# Fitting an antibody to an Actinomyces HipA-domain protein

An arginine projects from a helix at this binding site, offering a positive charge at its tip and a hydrocarbon stem beneath. It belongs to our target, a HipA N-terminal subdomain 1 domain-containing protein from Actinomyces, shown here as what may be a single domain. The binder is an antibody Fv. Nothing was measured at the bench: all structures and effects on binding are computed.

Target sequence: MRRRITVSKSGIALTQANGHSLEIPWKEHPRLIGVRQADAVIVLKNHLETRYPIGYLPLSMRQLERLLSTFSTDGRLRARLAGPEALSTVLAVLEPTEEELTDGSWTWSRRSR

Starting antibody: VH: QVQLQESGPGLVKPSETLSLTCTVSGFSVSGAYWHWVRQAPGKGLEWLGVIYIDGDTDYNTPFTSRLTISVDTSKNQFSLKLSSVTAADTAVYYCAREELLAFAHWGQGTLVTVSS VL: EIVLTQSPDFQSVTPKEKVTITCRASQSLIKFFHWYQQKPDQSPKLLIKHISTLESGIPSRFSGSGSGTDFTLTINSLEAEDAATYYCQQAMGESLTFGQGTKLEIK

A model of the two together, with the target as the first chain:
């Protein structure tokens, strides 16, 4: 089983190759806040922290940060995840602009995230 | 080639319901998200709402109590009803097709005047 | 509601010159930000989608840039046919909003 990410109207799932997964509903307002001991640290609405090993992510830390911040706060955008443009919508969210690539803002910093 | 055309009465009396239809050709109305946008004379563009493929709708906040957007798949059309109109609702009304949250296809627009 | 404020409201420009129109958002935006051109008595026409992607059929003299709250439409060598009103648009948050418009005229 490969590492995988599932993005749906209701939430996100991060799945390891061994089948273990972290599932977070969007209503928990997940936010990427940092890295501890090679784990991505995600804070939820109730101040609970959850962790996911960076080595198992199928995407960059900057992509994960954008995915979480965008879909946790935008219910109208989430509605597109149930329709024919769902994949294209996710890919558009994850694609940096040309300016982001040239000015360095498309990189993750442990101290700034 | 996708084409959108608005139709409906150009004159509506105050307090009545403004009713417009957008006829879609070259594309199935079931395959996209459809929007209504209006523009008062000499003013900017104002988004009214969207209808999703599953029939759910989302309306701009000022219109939530007065606006209904619906779809008729058998005629390949979607429609707008705006109740209790006043002179402030006088505008050119556009229908538009969403493509990745951008409006690449617009109808030609139809002027609706609210007057006694 | 996300408010988009364009600058300038009006600009009179000599052909062949570079034109810059700005749009400032009241909140940070990431991707779903677009520019439209509208000529008198016509529907809006999509120019640039997703901040910087040129729509098919739009001349390469048009370009878009920006991030966060500050976005720019650039016309690198103005043509007479570019006289129009330009609107920015965002499709994020609770409502979809447009800027108030920038009217561009030829001197």
């Amino acid at each position: 089983m490969r590492r995988r990410i599932t993005v749906s109207k209701s939430g996100i799932a991060l799945t390891q190759a061994n089948g273990h997964s972290l599932e977070i509903p969007w209503k928990e307002h997940p936010r990427l806040i940092g890295v501890r001991q090679a784990d991505a640290v995600i804070v939820l609405k109730n101040h609970l922290e959850t962790r996911y090993p960076i080595g198992y992510l199928p995407l960059s830390m900057r992509q994960l940060e954008r995915l979480l911040s965008t879909f946790s706060t935008d219910g109208r955008l989430r509605a597109r995840l149930a329709g024919p443009e769902a994949l294209s919508t996710v890919l558009a969210v994850l694609e940096p602009t040309e300016e982001e690539l040239t000015d360095g803002s498309w990189t993750w910093s442990r101290r700034s995230r | 080639q996708v084409q959108l055309q608005e139709s409906g009465p150009g004159l509506v009396k105050p307090s009545e319901t403004l009713s417009l239809t957008c006829t879609v050709s070259g594309f199935s109305v079931s395959g996209a998200y459809w929007h209504w946008v209006r523009q008062a004379p000499g003013k900017g563009l104002e988004w009214l709402g969207v209808i999703y493929i599953d029939g759910d709708t989302d309306y701009n906040t000022p219109f939530t109590s007065r606006l209904t957007i619906s779809v008729d798949t058998s005629k390949n059309q979607f429609s707008l009803k705006l109740s209790s109109v006043t002179a402030a609702d006088t505008a050119v009304y556009y229908c538009a097709r969403e493509e990745l949250l951008a409006f690449a296809h617009w109808g030609q627009g139809t002027l609706v005047t609210v007057s006694s | 509601e996300i408010v988009l404020t364009q600058s300038p409201d009006f600009q009179s420009v000599t052909p062949k010159e570079k034109v810059t129109i700005t749009c400032r958002a009241s909140q940070s935006l990431i991707k779903f930000f677009h520019w439209y051109q509208q000529k008198p008595d016509q529907s809006p026409k999509l120019l640039i989608k997703h901040i910087s992607t040129l729509e098919s059929g739009i001349p390469s003299r048009f370009s878009g840039s920006g991030s966060g709250t500050d976005f720019t439409l650039t016309i690198n060598s103005l043509e007479a046919e570019d006289a129009a009103t330009y609107y920015c648009q965002q499709a994020m948050g609770e409502s979809l909003t447009f800027g108030q418009g920038t009217k561009l005229e030829i001197k």

Numbering runs sequentially along each chain and follows no antibody convention. The prefixes H: and L: mark the heavy and light chains, and residues without a prefix belong to the target.

Our arginine is Arg80. In the starting model, the heavy chain's binding loops (CDRs) gather around it, both chains reach nearby Arg76, and CDR-L1 covers a nonpolar patch formed by Leu77, Ala92 and Val93. Each mutant is made from, and compared with, the best design so far, called the current lead.

## 1. H:L101D

Replacing H:Leu101 in CDR-H3 with aspartate is predicted to be very harmful. The leucine rests against Leu77 and Arg80, whereas the mutant cannot be placed on the target with confidence. An acid near an arginine may look attractive, but this one removes nonpolar surface and probably forces a charge against Leu77.

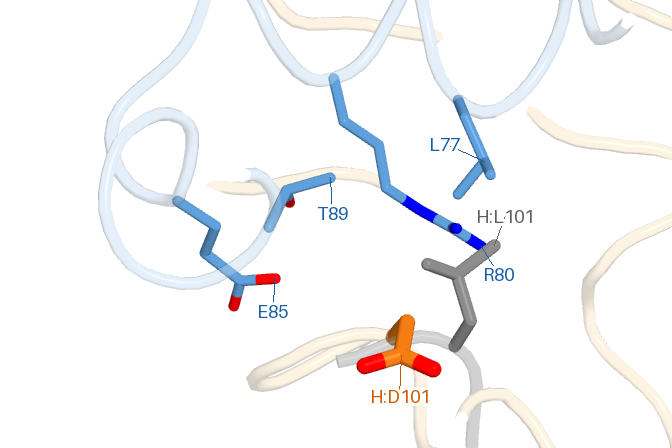
H:L101D with Leu77, Arg80, Glu85 and Thr89, showing the old side chain in gray, the new one in orange and target residues in blue. Here and below, any dashes link polar atoms that lie close in one sampled model; some don't hold up in repeat predictions, and the text doesn't count them.

## 2. H:E99H

Histidine in place of H:Glu99, also in CDR-H3, scores below the current lead. The glutamate only grazes Glu85, while the histidine forms a hydrogen bond with it. That looks like a gain, so the contacts do not explain the result.

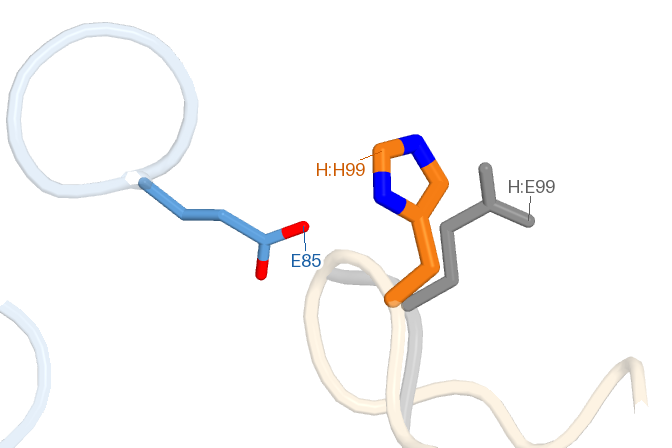
H:E99H beside target Glu85.

## 3. H:Y59W

Exchanging H:Tyr59 in CDR-H2 for tryptophan is predicted to be harmless but no improvement, and the mutation is not kept. Either residue hydrogen-bonds to Arg76 through its backbone, which may be why the choice of ring matters little. Salt bridges appear from H:Asp54 and H:Asp56 to Lys9, without a net benefit.

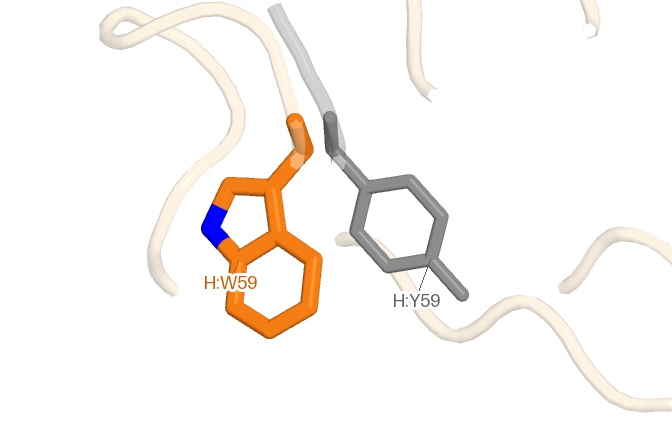
H:Y59W, with no target residue near enough to be drawn.

## 4. H:D58E

Lengthening H:Asp58 in CDR-H2 to glutamate is predicted to impair binding. Both acids lie against Arg76 and form a salt bridge with it, but the surroundings shift. Arg76 trades its hydrogen bond to the H:Tyr59 backbone for one to the L:Gly93 backbone, and H:Asp56 pairs with Lys9. Since the charge is unchanged, the extra methylene presumably makes for a poorer fit.

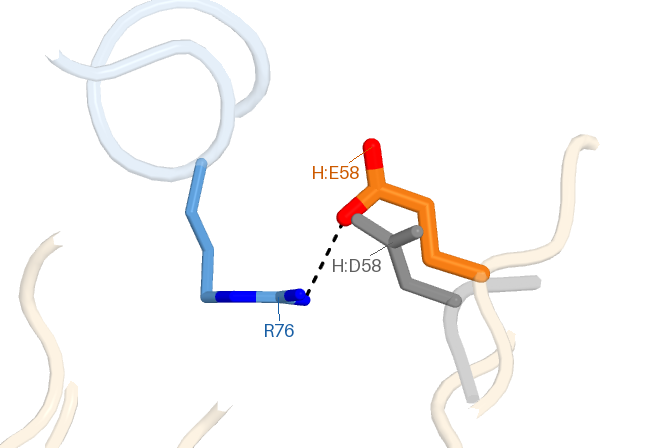
H:D58E beside target Arg76.

## 5. L:F32L

Predicted affinity decreases sharply when L:Phe32 in CDR-L1 becomes leucine. The phenylalanine spans Leu77, Ala92 and Val93, and without it no reliable binding arrangement emerges. Leucine is also hydrophobic, so this patch seems to need the breadth and flatness of the ring.

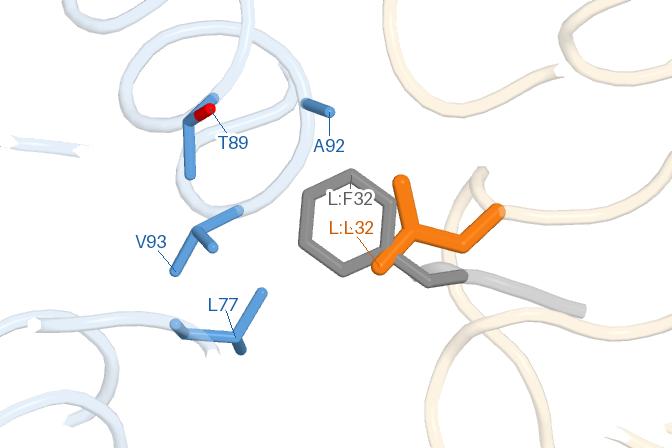
L:F32L with target Leu77, Thr89, Ala92 and Val93.

## 6. H:Y52E

With glutamate replacing H:Tyr52 in CDR-H2, the antibody is predicted to bind more tightly, and this mutant becomes the current lead. The tyrosine touches Ala79 and hydrogen-bonds to Arg80. The glutamate instead meets that arginine's charge with a salt bridge.

H:Tyr33 also settles against Ala79 and gains hydrogen bonds to the backbones of Ala79 and Gly83, while H:Tyr59 loses its backbone bond to Arg76. The benefit may come from the charge pairing, the better seating of H:Tyr33, or both.

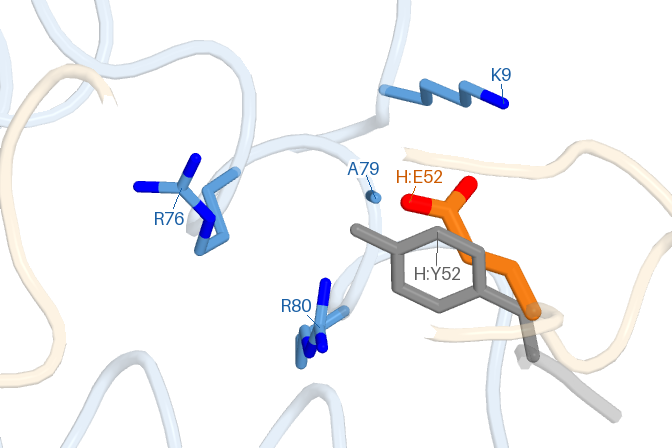
H:Y52E with target Lys9, Arg76, Ala79 and Arg80.

## 7. H:Y33S

Shrinking H:Tyr33 in CDR-H1 to serine scores far below the current lead. The tyrosine lies along Ala79, Arg80 and Gly83 and hydrogen-bonds to the target backbone, whereas serine hardly reaches Arg80. Serine keeps a hydroxyl, but apparently on too short a stalk. New contacts of H:Glu52 with Ala79 and L:Lys31 with Glu95 do not compensate.

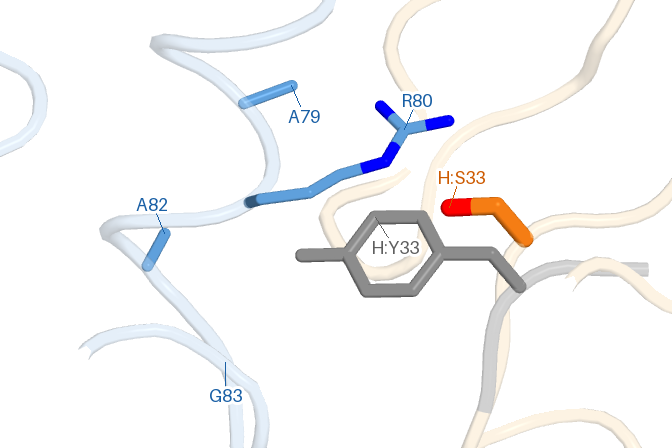
H:Y33S with target Ala79, Arg80, Ala82 and Gly83.

## 8. L:K31Y

Predicted affinity is essentially unchanged when L:Lys31 in CDR-L1 becomes tyrosine, so the lysine stays. In the current lead it touches Ala92 and forms a salt bridge with Glu95, and the tyrosine leans on both residues. Ring contact plausibly makes up for the lost charge pair.

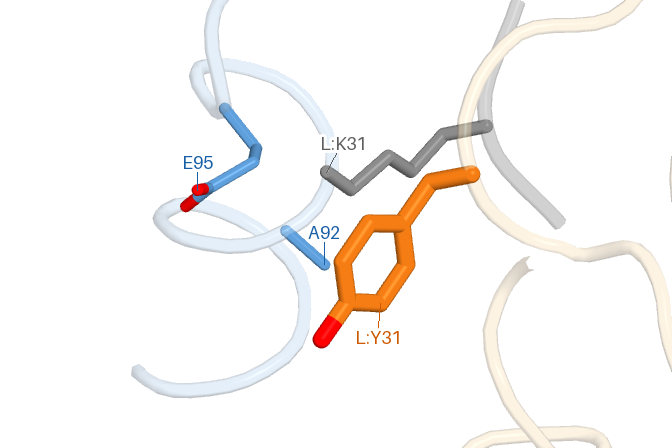
L:K31Y beside target Ala92 and Glu95.

## 9. H:Y33A

Alanine at H:Tyr33 is predicted to be harmful. Like serine, it gives up the ring contacts and the hydrogen bonds to the target backbone, leaving only a brush with Arg80 while H:Glu52 moves against Ala79. Both small residues point to a need for tyrosine's reach. The contacts do not reveal why alanine costs less than serine.

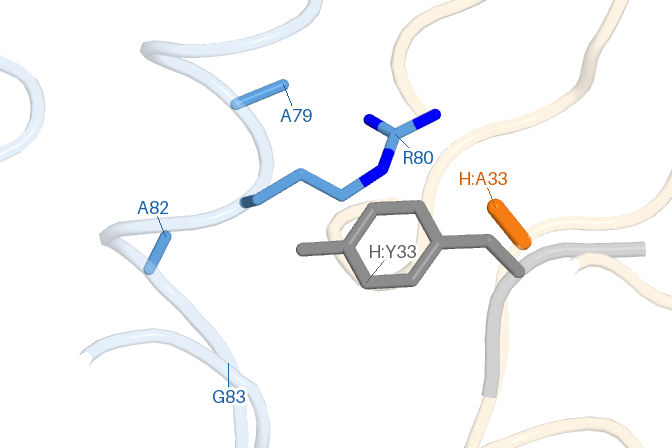
H:Y33A with target Ala79, Arg80, Ala82 and Gly83.

## 10. H:L101Y

The mutant with tyrosine at H:Leu101 is predicted to bind more weakly. It keeps contact with Leu77 and Arg80 and adds a hydrogen bond to Thr89. However, H:Tyr33 loses its hold on Ala79 and its hydrogen bond to Gly83. The larger ring probably disturbs the fit nearby, which shows why it pays to look beyond the mutated residue.

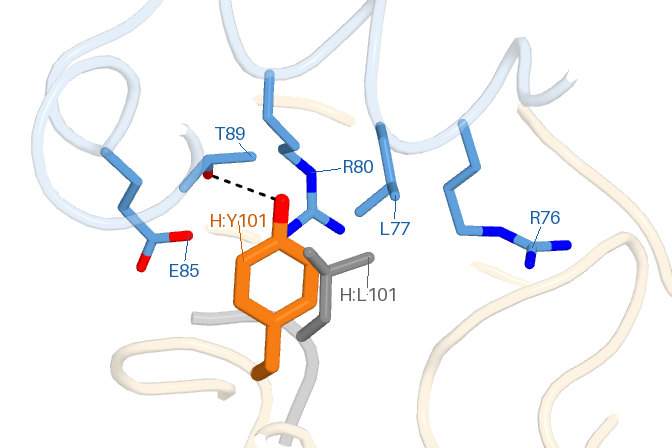
H:L101Y with target Arg76, Leu77, Arg80, Glu85 and Thr89.

## 11. L:L96D

Replacing L:Leu96 in CDR-L3 with aspartate is predicted to improve binding, and the mutation joins H:Y52E in the current lead. The leucine makes only glancing contact with Arg76, whereas the aspartate forms a salt bridge with it. Arg76 also switches a hydrogen bond from the backbone of L:Glu94 to that of L:Ala91.

Compare the same substitution at H:Leu101. There it removes a well-seated leucine, but here it seems to give a little-used position a job.

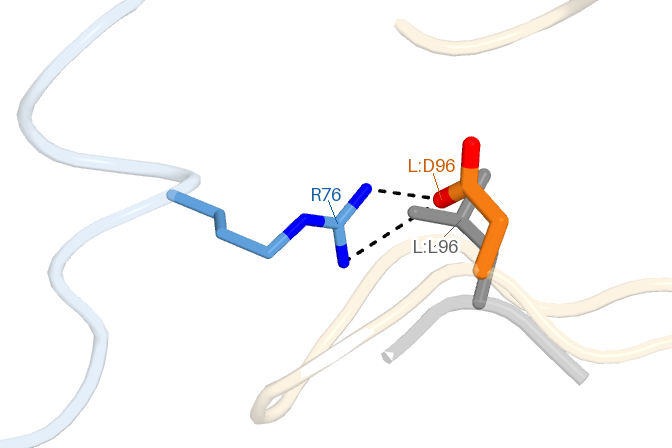
L:L96D beside target Arg76.

## 12. H:L100R

Arginine at H:Leu100 in CDR-H3 scores below the current lead. The backbone hydrogen bond to Glu85 survives, but the leucine's snug contact with Glu85 and Ser88 disappears. No salt bridge forms in return, suggesting that the arginine is poorly placed to use the neighboring acid.

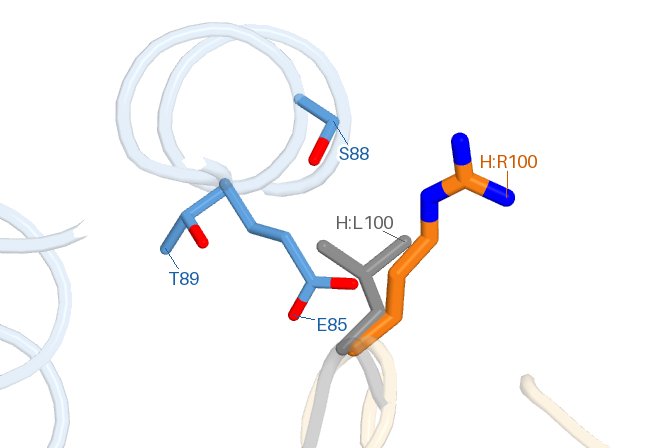
H:L100R with target Glu85, Ser88 and Thr89.

## 13. L:G93D

Changing L:Gly93 in CDR-L3 to aspartate is predicted to impair binding. Both residues hydrogen-bond to Asp74 through their backbone, so the contacts alone give no explanation. Repulsion between the acids is one possibility, and the loss of glycine's conformational freedom is another.

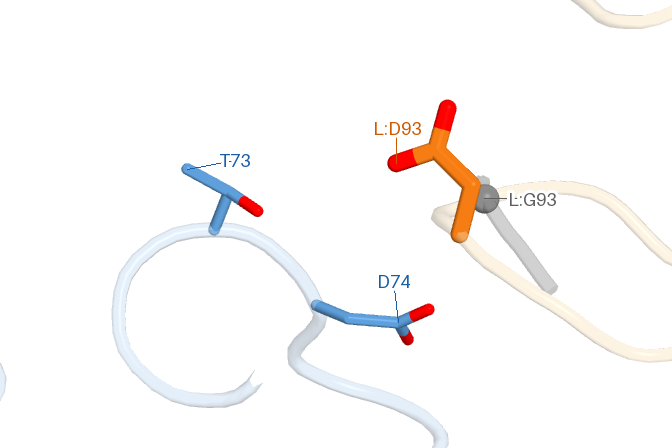
L:G93D beside target Thr73 and Asp74.

## 14. L:D96W

Predicted affinity decreases when L:Asp96 becomes tryptophan. The salt bridge to Arg76 is lost and the ring lies against Arg80 instead, while Arg76 returns from the L:Ala91 backbone to that of L:Glu94. A close approach between the like charges of H:Glu98 and Glu85 is relieved, but neither this nor the ring contact appears to repay the lost pairing.

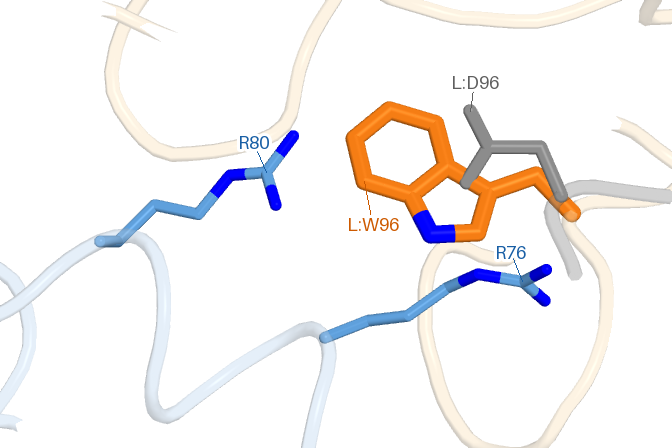
L:D96W with target Arg76 and Arg80.

## 15. L:D96Q

Glutamine at L:Asp96 is predicted to be harmful. The neutral amide scarcely meets Arg76, and the L:Ala91 backbone bond to that arginine goes too. Farther off, H:Tyr33 no longer rests against Gly83, nor L:Ile30 against Arg66. Leucine, tryptophan and glutamine all score below aspartate, which suggests that negative charge matters here and polarity alone is insufficient.

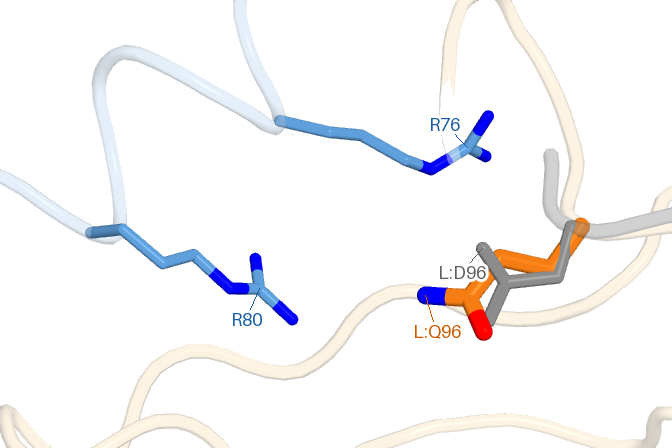
L:D96Q with target Arg76 and Arg80.

## 16. L:M92P

With proline replacing L:Met92 in CDR-L3, the antibody is predicted to bind more weakly. The methionine's backbone hydrogen-bonds to Arg76. Proline presses against Arg76 and Leu77 instead, and the neighboring L:Ala91 bond is also lost. In CDR-L1, L:Ile30 parts from Arg66 and L:Phe32 from Val93.

The heavy chain gains some ground, as H:Trp47 and the H:Tyr59 backbone engage Arg76 and H:Glu52 pairs with Lys9. Even so, proline's rigid ring probably reshapes CDR-L3 at too great a cost to the light chain's fit.

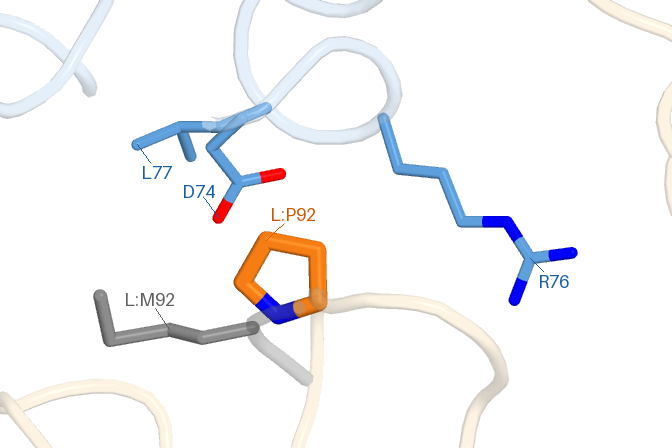
L:M92P with target Asp74, Arg76 and Leu77.

## 17. H:Y33R

Arginine at H:Tyr33 is predicted to impair binding severely. Where tyrosine fits along Ala79, Arg80 and Gly83, the mutant yields no trustworthy model of the complex. Arginine has the length that serine and alanine lack, but it has no aromatic ring and would probably bring a positive charge close to Arg80.

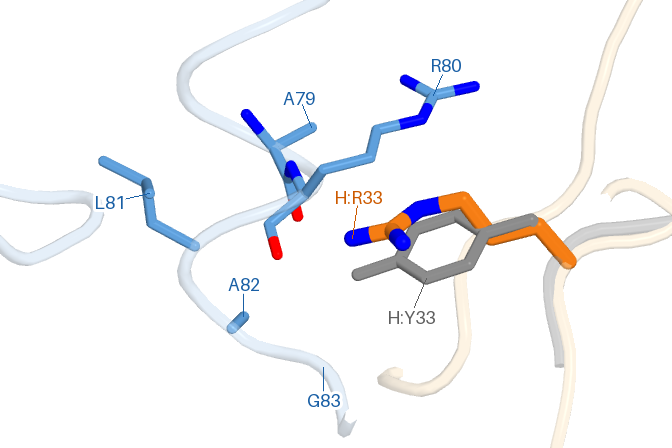
H:Y33R laid onto the earlier design's pose, with target Ala79, Arg80, Leu81, Ala82 and Gly83.

## The resulting design

The best design overall is H:Y52E + L:L96D. It scores far above the starting antibody, and its interface is predicted with confidence.

Final antibody: VH: QVQLQESGPGLVKPSETLSLTCTVSGFSVSGAYWHWVRQAPGKGLEWLGVIEIDGDTDYNTPFTSRLTISVDTSKNQFSLKLSSVTAADTAVYYCAREELLAFAHWGQGTLVTVSS VL: EIVLTQSPDFQSVTPKEKVTITCRASQSLIKFFHWYQQKPDQSPKLLIKHISTLESGIPSRFSGSGSGTDFTLTINSLEAEDAATYYCQQAMGESDTFGQGTKLEIK

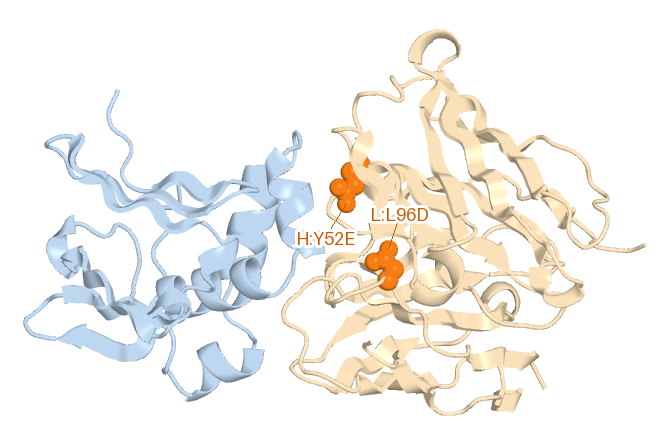
The whole final complex, with the target in pale blue, the binder in pale orange and the side chains changed by H:Y52E + L:L96D as orange spheres.

## What this target wants from a binder

The predictions favor well-placed acids facing the target's basic residues. L:Asp96 and H:Asp58 pair with Arg76, H:Glu98 with Arg80, and H:Asp54 and H:Asp56 with Lys9. H:Glu52 is favored over tyrosine, although the salt bridge it first makes with Arg80 is not among the final model's contacts, so its benefit may be partly indirect.

They also favor closely fitted aromatic and nonpolar side chains. H:Tyr33 supplies a ring and hydrogen bonds along the stretch from Ala79 to Gly83, and L:Phe32 covers Leu77, Ala92 and Val93. In CDR-H3, H:Leu100 suits the surface of Glu85 and Ser88, and H:Leu101 suits that of Leu77 and Arg80. The backbone from L:Ala91 to L:Gly93 should keep the shape that lets it bond to Arg76 and Asp74. There is more latitude at H:Tyr59, which tolerates tryptophan, and at L:Lys31, which tolerates tyrosine.

The predictions argue against shrinking H:Tyr33 or L:Phe32, putting arginine at H:Tyr33 or H:Leu100, and adding negative charge or bulk at H:Leu101. They likewise disfavor lengthening H:Asp58, neutralizing L:Asp96, and introducing histidine at H:Glu99, proline at L:Met92 or aspartate at L:Gly93. On this surface, a new charge is most likely to be favored where it reaches a partner and leaves the surrounding fit intact.